# Antibody Fv variants against a helix-turn-helix transcriptional regulator

The starting design was an antibody Fv that lay across helices, strands and connecting loops of its target, a helix-turn-helix transcriptional regulator.

Starting design: VH: EVQLVQSGAEVKKPGASVKVSCKASGYDFTSSYIHWVRQAPGQGLEWIGGIFVPGSAPKYRRKFQGRVTMTADTSTSTVYMELSSLRSEDTAVYYCTRVNFKNLSFYFDYWGQGTLVTVSS VL: DVQVTQSPSSLSASVGDRVTITCRSSQSLKFINGKNQLSWYLHKPGKAPQLLIYGASNLESGVPDRFSGSGSGTDFTLTISSLQPEDFATYYCLQSYVSPFTFGQGTKVEIK

Target: MKKKEDLPDCPVATTLQILGSKWKLFIIKDLLVRPWRFNELKNDLDGISQKVLTQSLRSMEEDGIIVRREIESRPPKIVEYALSPLGETLRPLIDEMRKWGNYYKTQVTK

Predicted structure:
């Protein structure tokens, strides 16, 4: 877990340090819809390696953005990734990124 | 200091709706995260849901999904919880509460005084 | 959903007694970073709930130091080292690891 004194003074830089990977942002976008199993995320995120997905999920867990959730208590256990309470507050940020991305596309058409 | 002040008690008939307000003061409401908890007579505390004020982002317990709506008004520093299709088992004291994060620990640090909602025929 | 169960449901004790209340979760509440997502609240009739302990073991500012919390993972304990007359109340644990958040069923502490 990162300590407050180890974070950038600039709030935008802090956000980039926590979320500054396209894969992390795509994972959050998926998890805002529902919890996902590892293999579901890997299949949805075209081009991600298993190593990069594992590293991304571990980093997000350590930053408190996601948690693991049991959906079946009887063996074999079924585990999903879900947004933590903190991670759930990212929805407005992702929505604004989507809106601006769409706006940018309209500005660069031929 | 930090205060959450709720609207007064309500008496409703089954099938009606109730809208409880929670006015926040003493801190920066614009980055506020407010949750709602109720206690029916003789029962324990039950989480209903919450709203992250930026972007008006609500999250509800499944049993209330479709009957509960949470909204926020930043101009008055007030959140609202509306519960529709009221049943007698919705009779309870309803509390709003502020979420705090400290070192990634999530908890409710300040609570409103409670609003009694009575549903009777 | 994550369930939390408190024990005992009620107890009677004298002023000065040591009181222990337990909370057990159906799954671990420990984030991979080591933080346990469990908090303890005091609730008196006619009053709002009051935070006592957050993160399993952190005493909230202004709460008397006779209150302490311990435990990790699935098993948690609230301890009142020397019960005072004002400690007559119902106590709740809350898991905030993942939505929906769930309270224990409560422990009523009665003063003899």
């Amino acid at each position: 877990m990162k300590k407050k004194e180890d974070l950038p003074d600039c709030p935008v830089a802090t956000t980039l340090q926590i979320l500054g990977s396209k894969w992390k942002l795509f994972i959050i976008k998926d998890l805002l819809v529902r919890p996902w199993r590892f293999n579901e995320l890997k299949n949805d995120l075209d081009g991600i390696s298993q190593k990069v997905l594992t590293q991304s999920l571990r980093s997000m867990e350590e930053d408190g953005i996601i948690v693991r959730r049991e959906i079946e208590s009887r063996p074999p256990k079924i585990v999903e990734y879900a947004l933590s309470p903190l991670g759930e507050t990212l929805r407005p940020l992702i929505d604004e990124m989507r809106k601006w991305g769409n706006y940018y596309k309209t500005q660069v058409t031929k | 200091e930090v205060q959450l002040v709720q609207s007064g008690a309500e008496v409703k008939k089954p099938g009606a709706s109730v809208k409880v307000s929670c006015k926040a003061s003493g801190y920066d409401f614009t980055s506020s995260y407010i949750h709602w908890v109720r206690q029916a007579p003789g029962q324990g505390l039950e989480w209903i849901g919450g709203i992250f004020v930026p972007g008006s982002a609500p999250k509800y317990r499944r049993k209330f999904q479709g009957r509960v709506t949470m909204t926020a008004d930043t101009s008055t520093s007030t959140v609202y919880m509306e519960l529709s299709s009221l049943r007698s088992e919705d009779t309870a004291v309803y509390y709003c509460t502020r979420v705090n994060f400290k070192n990634l620990s999530f908890y409710f640090d300040y609570w409103g005084q409670g609003t009694l909602v009575t549903v009777s025929s | 959903d994550v369930q939390v169960t408190q024990s005992p449901s009620s107890l009677s004790a004298s002023v000065g007694d040591r009181v222990t209340i337990t909370c057990r979760s159906s799954q671990s509440l420990k984030f991979i970073n080591g933080k346990n997502q469990l908090s303890w609240y005091l609730h008196k009739p006619g009053k709002a709930p009051q935070l006592l302990i957050y993160g399993a073991s952190n005493l909230e500012s202004g709460v008397p130091d006779r209150f302490s919390g311990s435990g990790s993972g699935t098993d948690f304990t609230l301890t009142i080292s020397s019960l005072q007359p004002e400690d007559f109340a119902t106590y709740y644990c809350l898991q905030s690891y993942v939505s929906p958040f769930t309270f224990g069923q409560g422990t009523k502490v009665e003063i003899k």

All structures and effects on binding described here were computed, and none was measured in a laboratory. Binder residues carry H: or L: for the heavy or light chain, and target residues have no prefix. Numbering is sequential along each chain rather than by an antibody scheme.

The heavy chain covered a target helix, with H:Y33 and H:F52 on T89, H:F52 and H:A57 on P92, and H:K59 on E88. Just before that helix, the loop residue P85 was surrounded by H:F101, H:F106 and L:F101. The light chain met the strand residue V67 with L:F31, L:Y97 and L:V98, while L:I32 rested on E61 and E62 in another helix.

Each candidate was made from, and compared with, the incumbent, meaning the best design so far.

## H:V99F

H:V99, at the base of CDR-H3, had no consistent contact with the target. Carrying H:V99F, the binder was predicted to bind better than the starting design, and it became the incumbent.

The new ring lay against P85, while H:F101 gained a contact with T89 and L:Q27 with R69. Phenylalanine probably bridged a gap that valine was too short to cross, offering the proline a flat, nonpolar face.

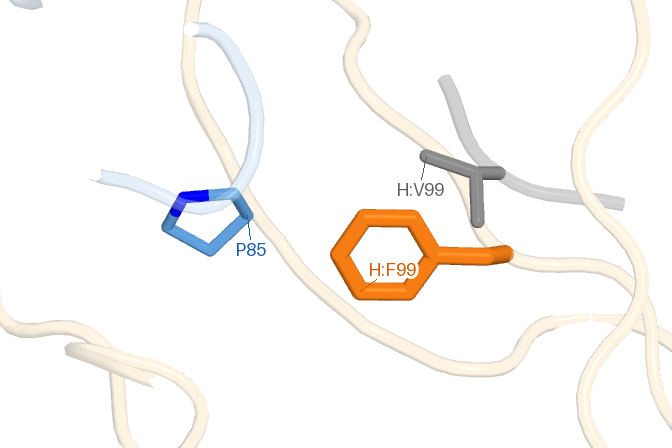
H:V99F beside P85, with the old side chain in gray, the new one in orange and the target in blue. Only one of the repeated predictions is pictured each time, with dashes for its possible hydrogen bonds; the text goes by what most predictions agree on, which may be fewer bonds.

## L:F101Y

L:F101 in CDR-L3 touched P85, and this edit added a hydroxyl to its ring. Introduced into the incumbent, L:F101Y was a neutral change for predicted binding and was not kept.

Tyrosine retained the P85 contact, and its hydroxyl apparently found nothing useful to do.

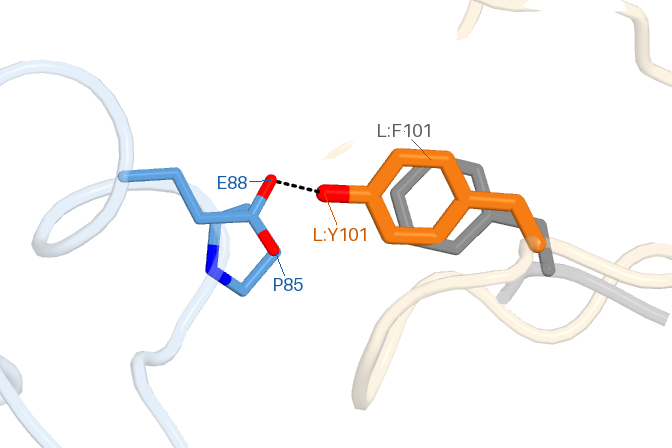
L:F101Y with target residues P85 and E88.

## H:Y33K/L:V98P

H:Y33 in CDR-H1 rested on T89, and L:V98 in CDR-L3 on V67. Following H:Y33K/L:V98P, predicted affinity fell far below that of the incumbent, which stayed in place.

The candidate could not be placed reliably on the target, so its contacts were unknown. Lysine replaced a ring with a flexible, charged chain, and proline may have distorted CDR-L3. Either or both could have been responsible.

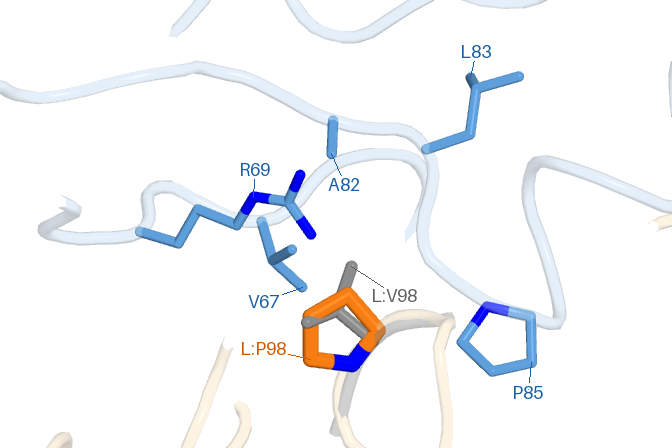
L:V98P with target residues V67, R69, A82, L83 and P85.

## L:I32Y

L:I32 in CDR-L1 lay against E61 and E62, and the edit put a large aromatic side chain there. In short, the prediction for L:I32Y was far worse, and the edit was dropped.

No dependable bound arrangement emerged. Isoleucine may have fitted the methylene groups of the glutamates in a way that the longer, rigid tyrosine could not.

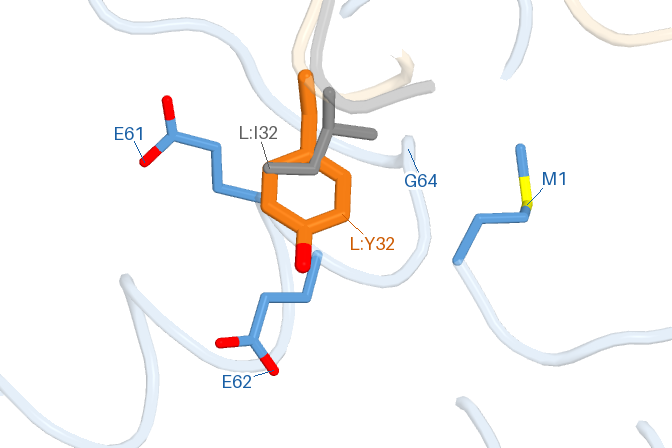
L:I32Y with target residues M1, E61, E62 and G64.

## H:F106V

H:F106 in CDR-H3 was one of the rings around P85. Binding-wise, the H:F106V variant was modelled as impaired, and the incumbent stood.

Valine still touched P85, and L:S99 gained a backbone hydrogen bond with R69. That apparently did not make up for a smaller side chain covering less of the target.

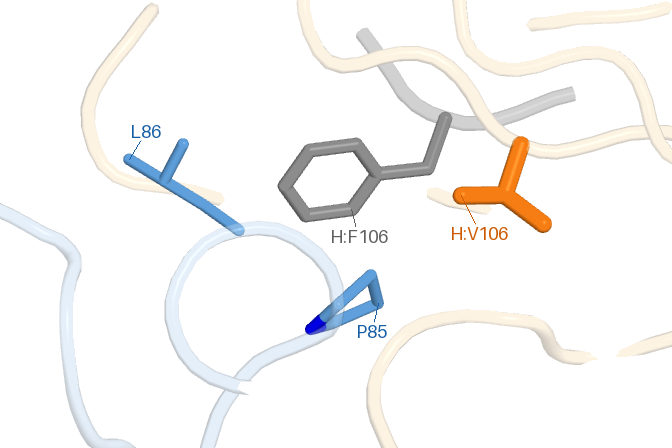
H:F106V with target residues P85 and L86.

## L:V98D

L:V98 made a nonpolar contact with V67, and this edit introduced a negative charge. Swapping in L:V98D left a much weaker predicted binder, which was set aside.

The complex was too uncertain for contacts to be read. A likely cost was stripping water from a carboxylate beside V67. The result also made it plausible that losing this valine had contributed to the outcome of H:Y33K/L:V98P.

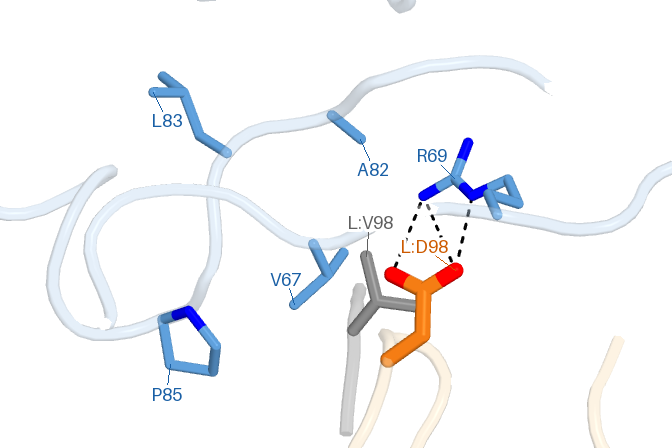
L:V98D with target residues V67, R69, A82, L83 and P85.

## H:D109E/L:F101L

H:D109 in CDR-H3 had no lasting target contact, while L:F101 sat against P85. Carrying H:D109E/L:F101L, the binder was improved in predicted binding relative to the incumbent, and both edits went forward.

H:E109 likewise made no regular contact, L:L101 only grazed P85, and H:F101 lost its contact with T89. These changes did not explain the gain, and neither edit was tried alone.

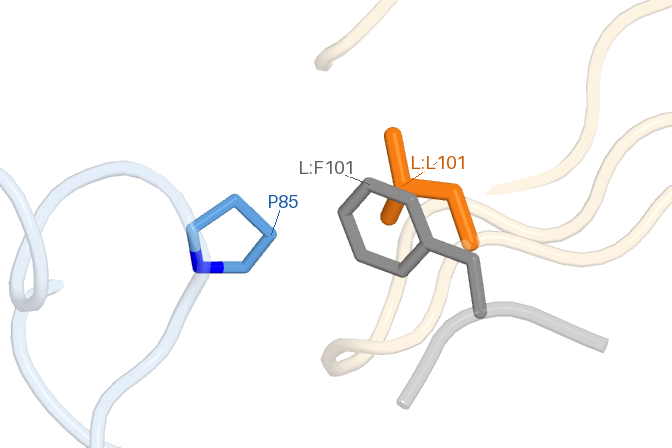
L:F101L beside target residue P85.

## L:F31M

In the incumbent, L:F31 of CDR-L1 lay on G64 and V67. Introduced into this binder, L:F31M was an improvement for computed binding, and the candidate took over as incumbent.

Methionine kept both contacts. Nearby, L:N33 settled against E62 and hydrogen-bonded to its backbone, while H:Y33 gained a hydrogen bond to the backbone of P85. A flexible nonpolar chain may have followed this surface better than a rigid ring, letting the Fv seat more closely.

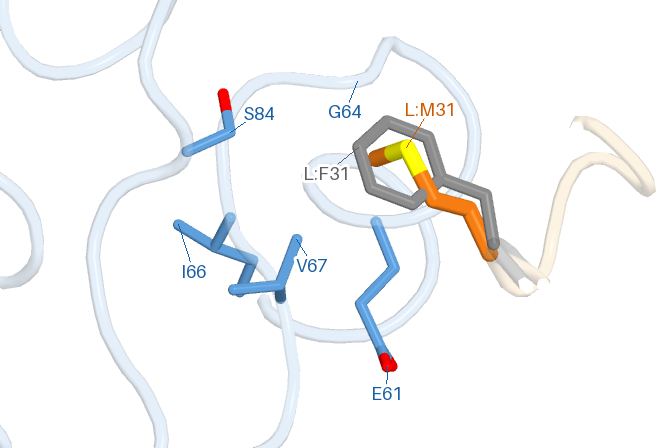
L:F31M with target residues E61, G64, I66, V67 and S84.

## L:N33H

L:N33 in CDR-L1 touched E62 and hydrogen-bonded to its backbone. Following L:N33H, modelled affinity decreased relative to the incumbent, so asparagine stayed.

Histidine contacted M1 and E62 but lacked the hydrogen bond. The small amide probably had a reach and angle for the backbone that the ring could not match.

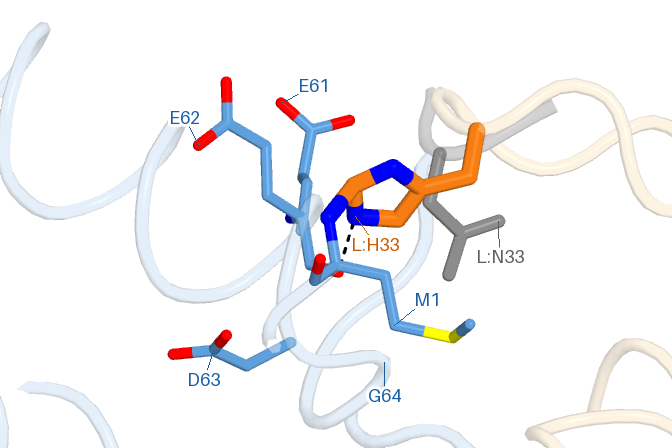
L:N33H with target residues M1, E61, E62, D63 and G64.

## H:K59T

H:K59 in CDR-H2 lay alongside E88 and formed a salt bridge with it. In a word, the predicted effect of H:K59T was neutral, and the incumbent was retained.

The shorter, uncharged threonine hardly reached E88. The salt bridge thus seemed to add little, as is common when water competes for both charges.

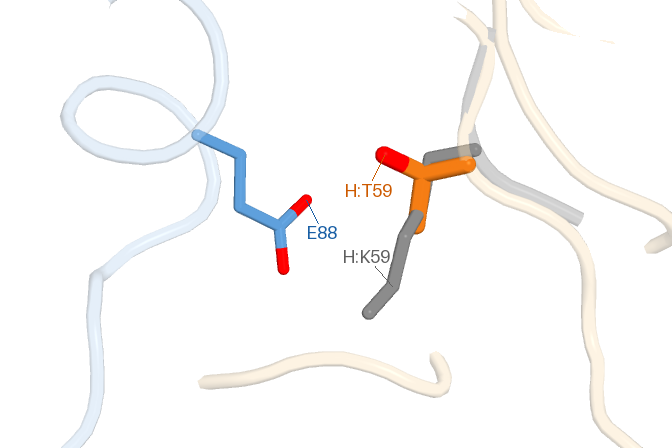
H:K59T beside target residue E88.

## L:Y97F/L:V98S

These CDR-L3 neighbours both touched V67, and L:Y97 also hydrogen-bonded to the backbone of R68. Binding-wise, the L:Y97F/L:V98S variant was predicted to be impaired and went no further.

L:F97 stayed on V67 without the hydrogen bond, and L:S98 contacted R69 instead of V67. L:M31 also left V67, and the bonds from H:Y33 and L:Q27 to the backbones of P85 and R68, respectively, disappeared. Losing the tyrosine hydroxyl, the nonpolar valine or both may have loosened the hold on the strand.

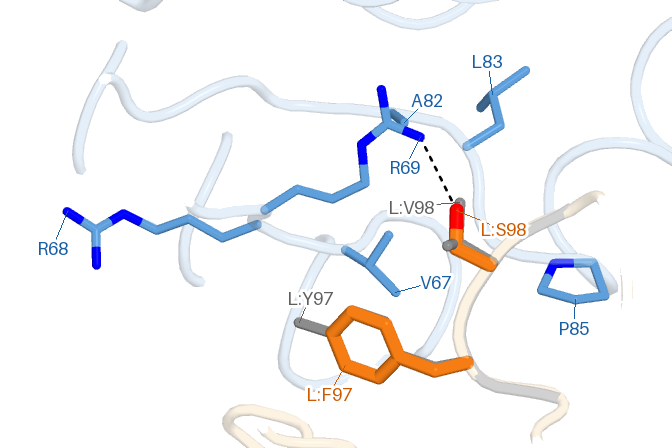
L:Y97F/L:V98S with target residues V67, R68, R69, A82, L83 and P85.

## H:F101L/L:I32N

H:F101 in CDR-H3 rested on L86, and L:I32 on E61 and E62. Swapping in H:F101L/L:I32N left a binder expected to be weaker than the incumbent, and neither edit was kept.

H:L101 touched P85 and L86, while L:N32 kept only E61. H:L104 came away from D63, and L:N33 lost its bond to the E62 backbone. Together with L:I32Y, this suggested a preference for a compact nonpolar side chain at L:32, although the heavy-chain edit could have shared the cost.

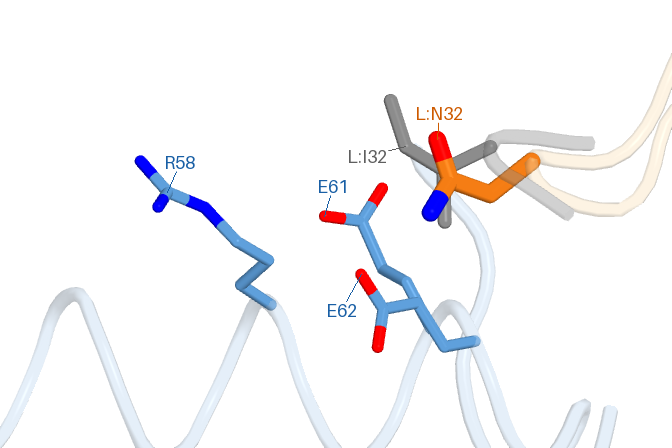
L:I32N with target residues R58, E61 and E62.

## H:Y33W

H:Y33 leaned on T89 and hydrogen-bonded to the backbone of P85. Carrying H:Y33W, the binder was impaired in computed binding relative to the incumbent, so tyrosine remained.

Tryptophan touched P85 and T89 without forming that bond. H:F106 also lost S84, and L:N33 its bond to the E62 backbone. The position seemed to suit a modest ring tipped with a hydroxyl, which neither tryptophan nor the earlier lysine supplied.

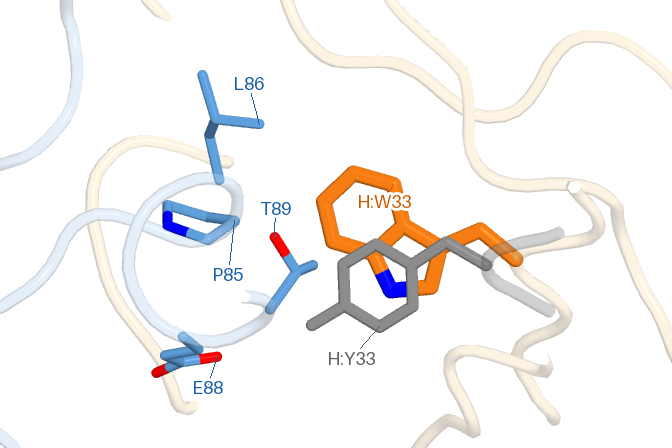
H:Y33W with target residues P85, L86, E88 and T89.

## H:G55Q/H:N103D

H:G55 in CDR-H2 only brushed P92, and H:N103 in CDR-H3 was similarly marginal against M1. Following H:G55Q/H:N103D, predicted affinity decreased, and the incumbent held.

H:Q55 made fuller contact with P92, while H:D103 still scarcely met M1. The contacts offered no clear cause. The loss of glycine's backbone freedom and the added negative charge were both possibilities.

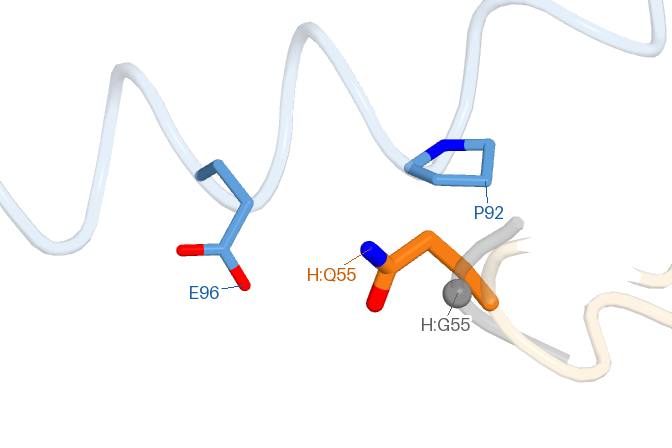
H:G55Q with target residues P92 and E96.

## H:A57L/L:Q27W

H:A57 in CDR-H2 sat on P92, and L:Q27 in CDR-L1 hydrogen-bonded to the backbone of R68. Summed up in a word, the prediction for H:A57L/L:Q27W was worse, and the pair was discarded.

H:L57 reached R91 as well as P92. L:W27 lay against R69 without the R68 bond, and H:Y33 lost its bond to P85. The extra bulk perhaps failed to repay the lost hydrogen bonds, though the effects of the edits could not be separated.

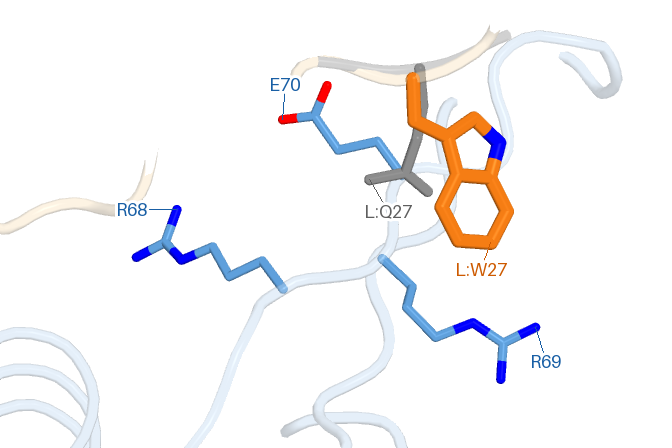
L:Q27W with target residues R68, R69 and E70.

## H:L104S

H:L104 in CDR-H3 lay against M1 and D63. Swapping in H:L104S left a weaker binder in the prediction, and leucine was retained.

Serine kept only M1, which H:F106 now touched too. L:N33 lost both its packing and its hydrogen bond with E62, and H:Y33 lost its bond to P85. Leucine's bulk may have steadied the Fv in the position that those bonds required.

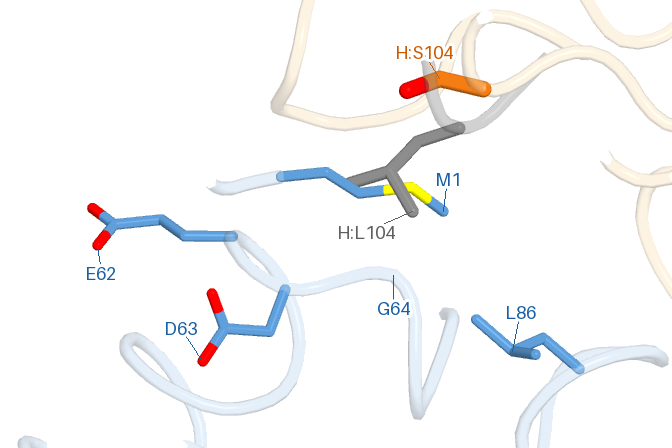
H:L104S with target residues M1, E62, D63, G64 and L86.

## H:V99F/H:D109E/L:F31M/L:F101L

The best design of the series combined these edits. It was predicted to bind far better than the starting design, and its interface was modelled with confidence.

Final design: VH: EVQLVQSGAEVKKPGASVKVSCKASGYDFTSSYIHWVRQAPGQGLEWIGGIFVPGSAPKYRRKFQGRVTMTADTSTSTVYMELSSLRSEDTAVYYCTRFNFKNLSFYFEYWGQGTLVTVSS VL: DVQVTQSPSSLSASVGDRVTITCRSSQSLKMINGKNQLSWYLHKPGKAPQLLIYGASNLESGVPDRFSGSGSGTDFTLTISSLQPEDFATYYCLQSYVSPLTFGQGTKVEIK

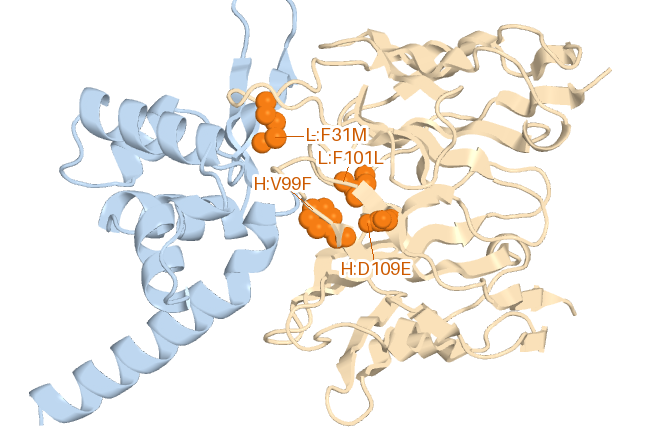
The whole final complex, with the target in pale blue, the binder in pale orange and the side chains that differ from the start as orange spheres.

## What this target wanted from a binder

The predictions favored broad nonpolar cover around P85 and L86, supplied by phenylalanines at H:99, H:101 and H:106, with leucine at H:104 reaching M1 and D63. On the light-chain side, they favored flexible methionine at L:31 and valine at L:98 against V67, and compact isoleucine at L:32 against E61 and E62.

They also favored polar groups able to reach the target's backbone: tyrosine at H:33 for P85 and asparagine at L:33 for E62. Tyrosine at L:97 and glutamine at L:27 served R68 in the same way, though their support came only from paired edits. The salt bridge from H:59 appeared dispensable, and L:101 accepted tyrosine or, alongside H:D109E, leucine.

The clearest things to avoid for predicted binding were aspartate at L:98, tyrosine at L:32 and the combination H:Y33K/L:V98P. The predictions also disfavored small side chains at H:104 and H:106, and larger ones that added contact while giving up a hydrogen bond to the target's backbone.